Designing a nanobody against a DUF5961 family protein

The surface this nanobody covers on its target, a DUF5961 family protein, is made of a helix, the loop that follows it, and a neighboring turn between two strands. It mixes hydrophobic side chains with acidic ones.

Target sequence: MSNQEQTYLVRRSGERAGRLVQAQSIEEAAVAWLEVADAEDGELSVIVRPCDGHDEHCLVIDLGTGETRQC

Starting nanobody: QVQLAESGGGLVQPGGSLRLSCSASGGKGSILEMGWYRQAPGKQRELVASIRLVLPTPTNYADSVKGRFTISRDNVEKRVYLEMNNLKPEDTAVYYCNARRRQIDYWGQGTQVTVSS

The two are predicted to dock like this:
């Protein structure tokens, strides 16, 4: 597995605007986004895409438990 | 504003064990990381252990405590624990709970751990 950082576009589901973050994986990109976002308690959904790729990944993050799942 | 409460410190003989607990309350939004720092008299505060509260996470430990201390979390209760085993006199310090939210560090008031014969 690669540990190199890549640039990801992360946005909240249902929003058009996203942020670019540097991370080593899809999951780490979501965490990097959470560091600067105004996220509330509970569940939230984010869309993560490598900037040089085509695949969007939808993650649901439960901020109460810290667990994630695919949408 | 996040508020942190530590407990579990005390006096213990070398080779003994203690379990520290820290609970977080207040503040909106997610606390993404919590940990323990310690400060002995005349020394700078140093990281002991940290754990992320979101996603499967690697834990971080100071080299001096690896294999002896274990950090764990309870996200439902917004609490972290530090299991300290095989305690040594050099572990004597005030232990502070730390929480990080939106790139801001919050600190507890500290709990004294003393390892002495």
């Amino acid at each position: 597995m690669s540990n190199q950082e890549q640039t990801y576009l992360v946005r909240r589901s249902g929003e058009r605007a996203g942020r670019l973050v540097q991370a080593q994986s899809i999951e780490e990109a979501a965490v990097a986004w959470l560091e600067v976002a105004d996220a509330e308690d509970g569940e939230l959904s984010v869309i993560v895409r490598p900037c040089d790729g085509h695949d969007e990944h939808c993650l649901v993050i439960d901020l109460g438990t810290g667990e994630t799942r695919q949408c | 504003q996040v508020q942190l409460a530590e407990s579990g410190g005390g006096l213990v003989q070398p080779g003994g064990s203690l379990r520290l607990s820290c609970s977080a309350s207040g503040g909106k939004g997610s606390i993404l990381e919590m940990g323990w720092y310690r400060q002995a008299p005349g020394k700078q505060r140093e990281l002991v252990a940290s754990i992320r509260l979101v996603l499967p996470t690697p834990t971080n430990y100071a080299d001096s405590v690896k294999g002896r201390f274990t950090i764990s979390r309870d996200n439902v209760e917004k609490r972290v624990y530090l299991e300290m085993n095989n305690l040594k006199p050099e572990d004597t310090a005030v232990y502070y709970c730390n929480a990080r939210r939106r790139q801001i560090d919050y600190w507890g008031q500290g709990t004294q751990v003393t390892v002495s014969s």

Residues are numbered sequentially along each chain, without an antibody numbering scheme. Every structure and outcome here is a computed prediction, untested by experiment. Each variant is made from the best design so far, the parent, and compared with it.

Variant 1. We begin with R to I at position 102 in CDR3, where the arginine forms a salt bridge with the target's D38. The variant ranks lower, and we keep the starting design. No reliable binding pose emerges, plausibly because isoleucine has no charge to offer the aspartate.

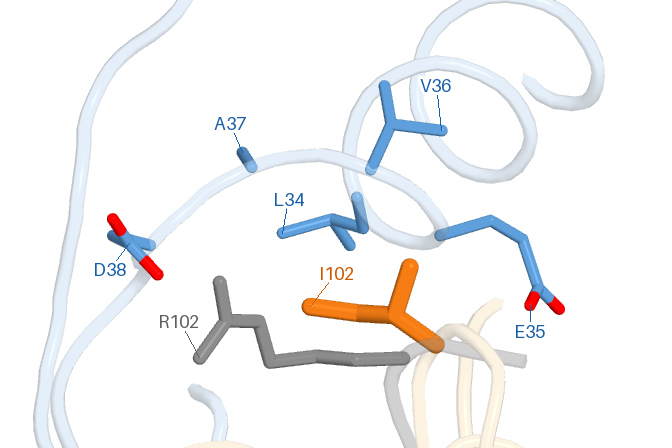
R to I at 102, overlaid on the parent's pose near target residues L34 to D38, with the old side chain gray, the new one orange and the target blue. In every panel, a dashed line is a polar contact in that particular model; the text goes by what most predictions agree on, which may be fewer bonds.

Variant 2. Three edits come together: S to Y at position 30 and L to I at 32 in CDR1, and P to Y at 56 in CDR2. The serine rests on the target's L63, the leucine on L34 and E35, and the proline has no steady partner. This variant comes out ahead in the prediction and becomes the parent. Y30 now spans the target's L34, A39 and L63 and hydrogen bonds to the backbone of L34 and A37. I32 keeps the same partners, Y56 only grazes the target, and the binder's V54 and L55 gain hydrophobic contacts. The tyrosine's reach at 30 is an appealing explanation, but no edit is isolated.

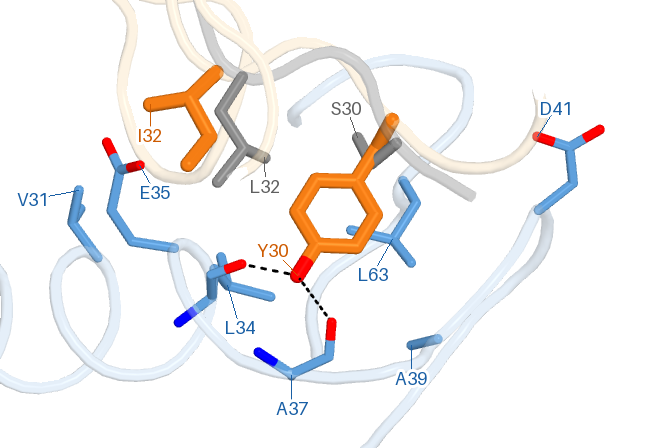
S to Y at 30 and L to I at 32, with target L34, E35, A37, A39 and L63.

Variant 3. Next is Q to L at position 103 in CDR3. The glutamine lies against the target's E35 and hydrogen bonds to it through its own backbone. The ranking is essentially unchanged, so the parent stays. Leucine preserves both contacts, which suggests that the glutamine's side-chain amide is dispensable.

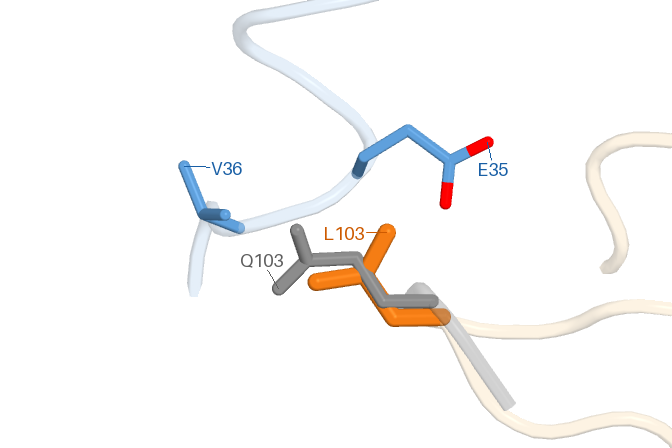
Q to L at 103, beside target E35 and V36.

Variant 4. We try Y to T at position 30, R to K at 52 and L to S at 55. Y30 bridges the target's L34, A39 and L63, while R52, in CDR2, pairs with E28 and leans on V31. L55 covers the target's A30, V31, I61 and T68 and makes a backbone hydrogen bond with G66. The predicted effect is strongly negative, with no dependable pose. Shrinking two large side chains probably strips away hydrophobic packing, though any of the three edits could contribute.

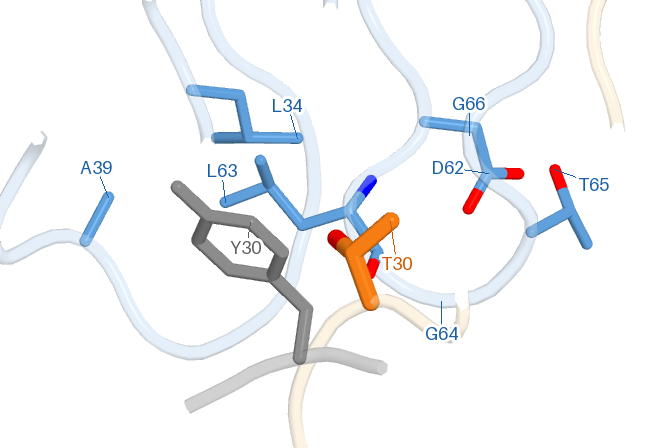
Y to T at 30, near target L34, A39 and L63.

Variant 5. Here the edits are Y to K at position 30 and R to K at 102. The tyrosine sits on the target's L34, A39 and L63, and the arginine touches E35, the A37 backbone and D38. The variant ranks far lower and cannot be placed with confidence. Lysine at 102 retains the charge, whereas lysine at 30 brings charge to a hydrophobic patch. That makes 30 the likelier culprit, although the two are not separated.

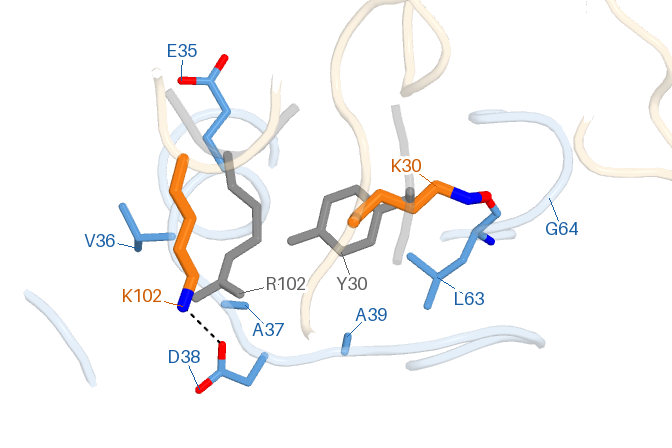
Y to K at 30 and R to K at 102, with target E35, A37, D38, A39 and L63.

Variant 6. All three edits are in CDR1: Y to A at position 30, I to L at 32 and E to A at 33. Y30 has its packing and two hydrogen bonds, I32 rests on the target's L34 and E35, and the binder's E33 has no lasting contact. This is expected to be a weaker binder. Alanine at 30 reaches only the target's L63, and the binder's V54 slips from L34 to G66. Contacts at 32 and 33 are unchanged, so the missing ring is a plausible cause.

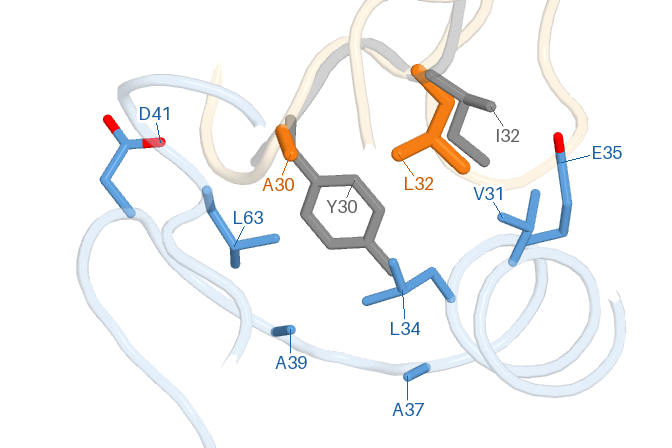
Y to A at 30 and I to L at 32, with target L34, E35, A39 and L63.

Variant 7. Now consider L to V at position 55, where leucine touches the target's A30, V31, I61 and T68 and bonds to the G66 backbone. The variant is predicted to bind better and takes over as parent. Valine keeps V31, I61 and the backbone bond, trading A30 and T68 for E27. Next door, the binder's Y56 gains packing and a hydrogen bond with the target's E28. The shorter side chain may let the loop settle differently while staying hydrophobic.

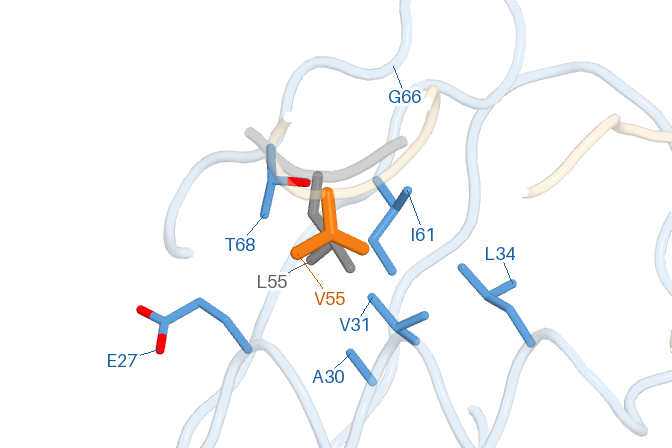
L to V at 55, among target E27, A30, V31, I61 and T68.

Variant 8. The edit is Y to W at position 30, replacing the residue that hydrogen bonds to the backbone of the target's L34 and A37. It comes out behind in the prediction. Tryptophan still covers L34 and L63, but exchanges those two bonds for one to the A39 backbone, and the binder's Y56 loses the target's E28. Apparently a bigger ring does not reproduce the fit of tyrosine.

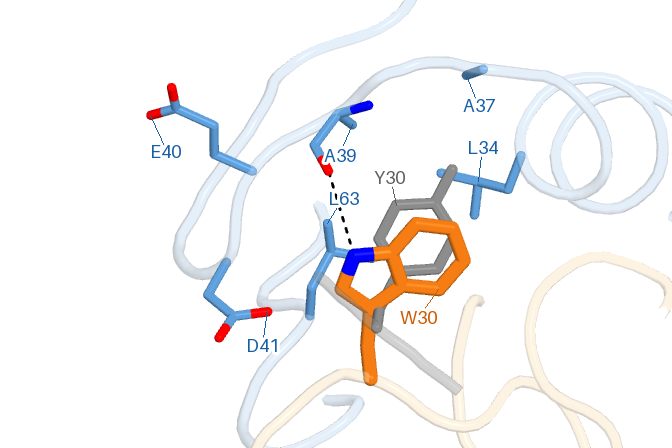
Y to W at 30, with target L34, A37, A39 and L63.

Variant 9. We change R to A at position 52, whose arginine pairs with the target's E28 and lies over V31. The variant ranks far lower, and its pose is uncertain. Alanine offers neither the charge nor the long aliphatic stem, and either loss could matter.

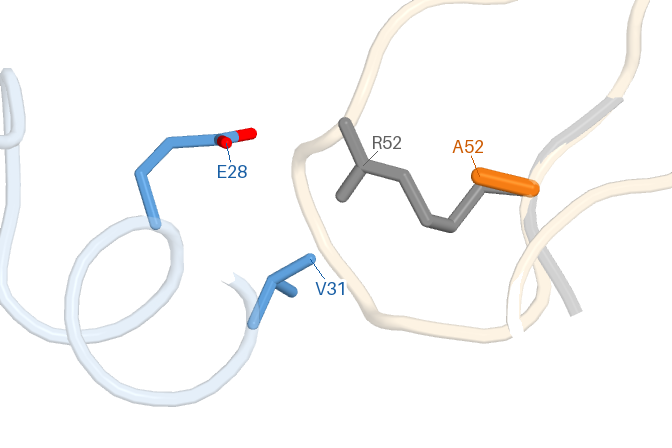
R to A at 52, overlaid on the parent's pose beside target E28 and V31.

Variant 10. This one combines Y to M at position 30 with Q to F at 103. The tyrosine occupies the target's L34, A39 and L63 patch, and the glutamine meets E35. Predicted binding is much worse, and no convincing complex forms. Methionine lacks the ring and hydroxyl, and phenylalanine may be too bulky beside E35, but we cannot divide the blame.

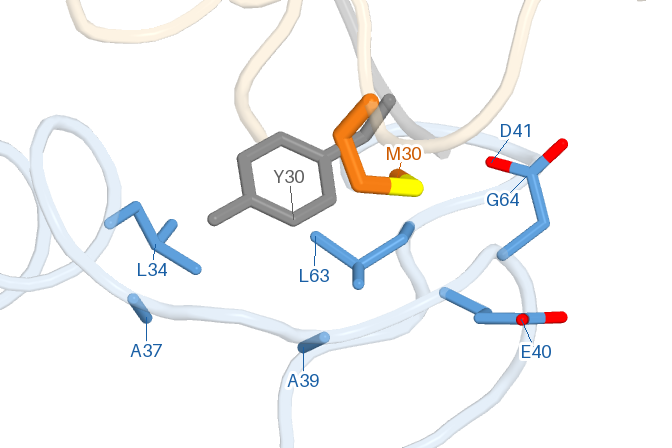
Y to M at 30, overlaid on the parent's pose near target L34, A39 and L63.

Variant 11. Take I to F at position 32 and R to H at 100 in CDR3. Both old residues press on the target's E35, the isoleucine also touching L34 and the arginine adding a salt bridge. The variant falls far behind in the prediction, without a trustworthy pose. Phenylalanine may crowd the helix, and the shorter, mostly neutral histidine is unlikely to maintain the salt bridge.

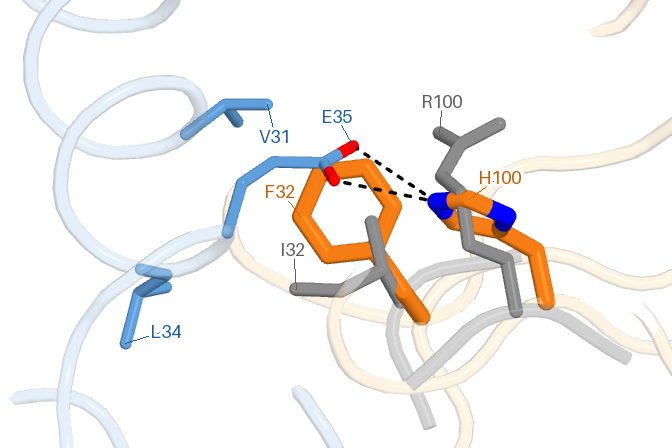
I to F at 32 and R to H at 100, with target V31, L34 and E35.

Variant 12. In CDR2 we make L to Y at position 53, a residue that merely brushes the target's T65 and G66. The predicted effect is large and negative, leaving the pose unresolved. Such faint contacts do not explain it, though the leucine may help shape the loop.

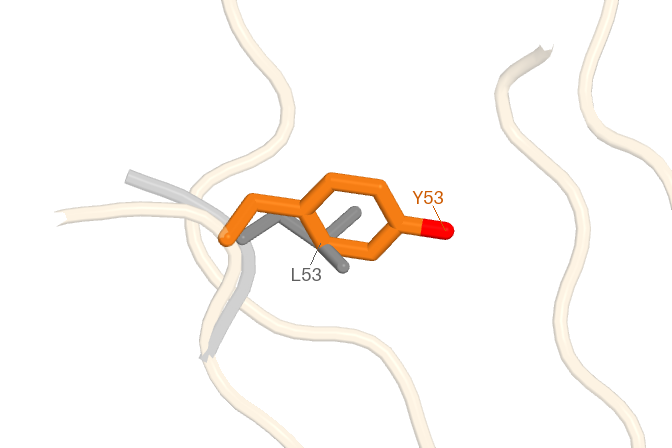
L to Y at 53, overlaid on the parent's pose, with no target residue near enough to draw.

Variant 13. The sole edit is I to H at position 32, where isoleucine sits against the target's L34 and E35. This is expected to be a much weaker binder, and it finds no reliable pose. Both leucine and isoleucine dock here, while neither variant with a ring does, suggesting a spot suited to aliphatic side chains.

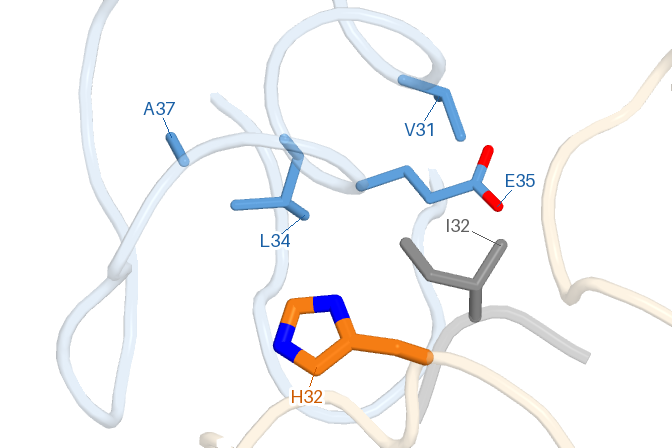
I to H at 32, near target V31, L34 and E35.

Variant 14. The edits are G to N at position 29, V to Y at 54 and Y to S at 56. The glycine skims the target's A39 and D41, the valine rests on L34, and the tyrosine engages E27 and E28. The variant ranks far lower, with no clear docking position. Crowding at 54, lost packing at 56 and reduced flexibility at 29 are all possible reasons.

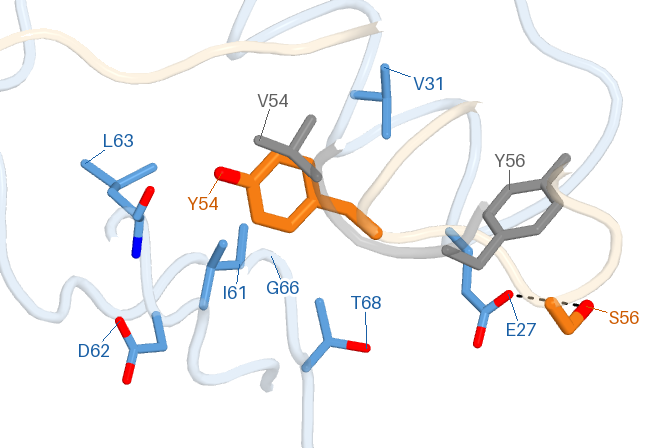
V to Y at 54 and Y to S at 56, with target E27, V31, L63 and G66.

Variant 15. We pair Q to L at position 103 with D to N at 105, both in CDR3. The glutamine contacts the target's E35, and the aspartate has no steady partner. The variant is predicted to bind much better and is our new parent. L103 keeps the same contacts, and N105 makes no stable ones. The changes appear in CDR2, where the binder's L53 and Y56 take over from V55 in bonding to the target's G66 backbone, V54 gains L63, and Y56 leaves E28. Since the edit at 103 made little difference in an earlier parent, removing a negative charge near an acidic target may be what helps. However, the edit at 105 is never tested alone, and local contacts do not explain the shift.

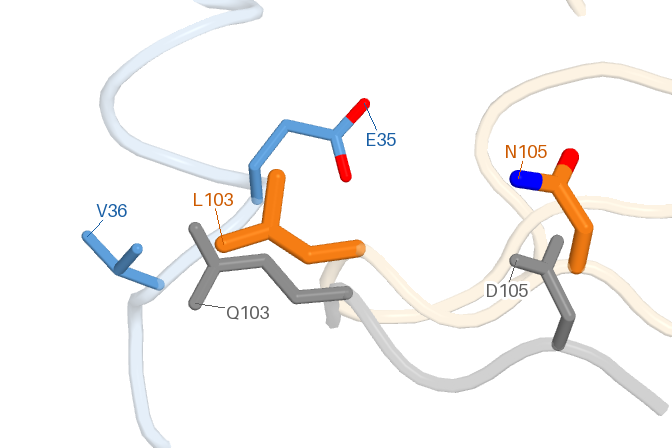
Q to L at 103 and D to N at 105, near target E35 and V36.

Variant 16. Here we have V to Y at position 55, Y to L at 56 and R to K at 102. V55 covers the target's E27, A30, V31 and I61, while Y56 touches E27 and T68 and hydrogen bonds to G66 and T68. R102 holds the target's D38 and A37 backbone. The variant comes out far behind in the prediction. Y55 gives up A30 but reaches L59 and T68, L56 retains only the G66 bond, and K102 keeps both interactions. The binder's R52 and K78 even gain salt bridges, to the target's E27 and D41. The likeliest trouble is the fit at 55 and 56, though neither edit is isolated.

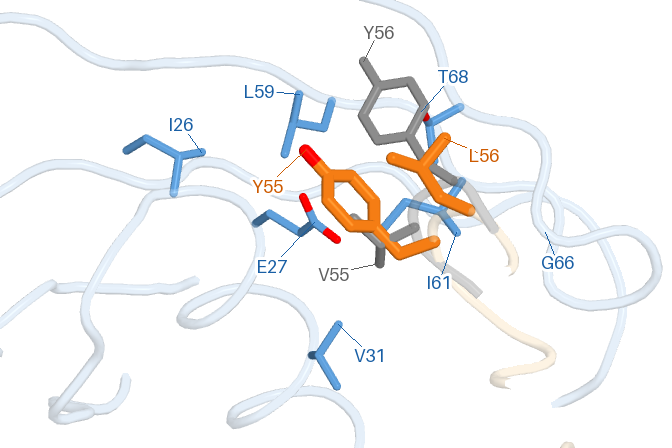
V to Y at 55 and Y to L at 56, with target E27, V31, L59, I61, G66 and T68.

The best design overall is variant 15, which ranks far above the start and has a confidently predicted interface. It carries Y30, I32, V55, Y56, L103 and N105.

Final nanobody: QVQLAESGGGLVQPGGSLRLSCSASGGKGYIIEMGWYRQAPGKQRELVASIRLVVYTPTNYADSVKGRFTISRDNVEKRVYLEMNNLKPEDTAVYYCNARRRLINYWGQGTQVTVSS

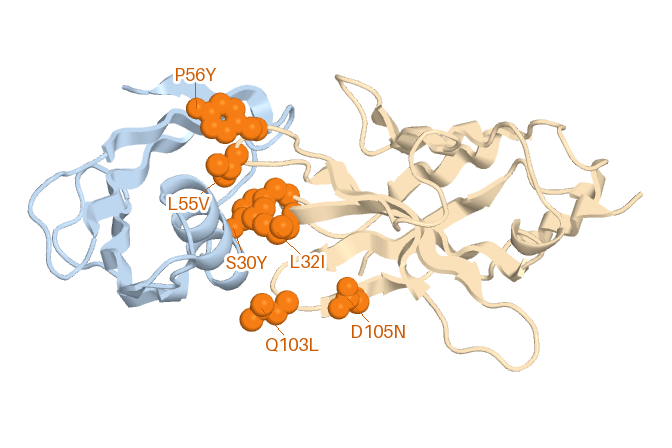
The final complex, with the target pale blue, the binder pale orange and side chains that differ from the start as orange spheres.

So what does this target want? On its hydrophobic surface, the predictions favor tyrosine at binder position 30, across L34, A39 and L63, and an aliphatic residue at 32, against L34 and E35. They favor valine at 55 over V31 and I61, with V54 and Y56 alongside. The backbone at binder positions 53 and 56 pairs with the target's G66, and framework R73 bonds to the backbone of G64 and T65.

For the acidic surface, the favored design has arginines at 100 and 102, facing the target's E35 and D38, with leucine at 103 and neutral asparagine at 105. Arginine at 52 is also preferred, although in the final pose it only packs on the target's V31. The predictions argue against alanine at 52, isoleucine at 102, tryptophan at 30, histidine at 32 and tyrosine at 53. Less certainly, because those edits come in groups, they also discourage small or charged residues at 30 and bulky rings at 32, 54 and 55.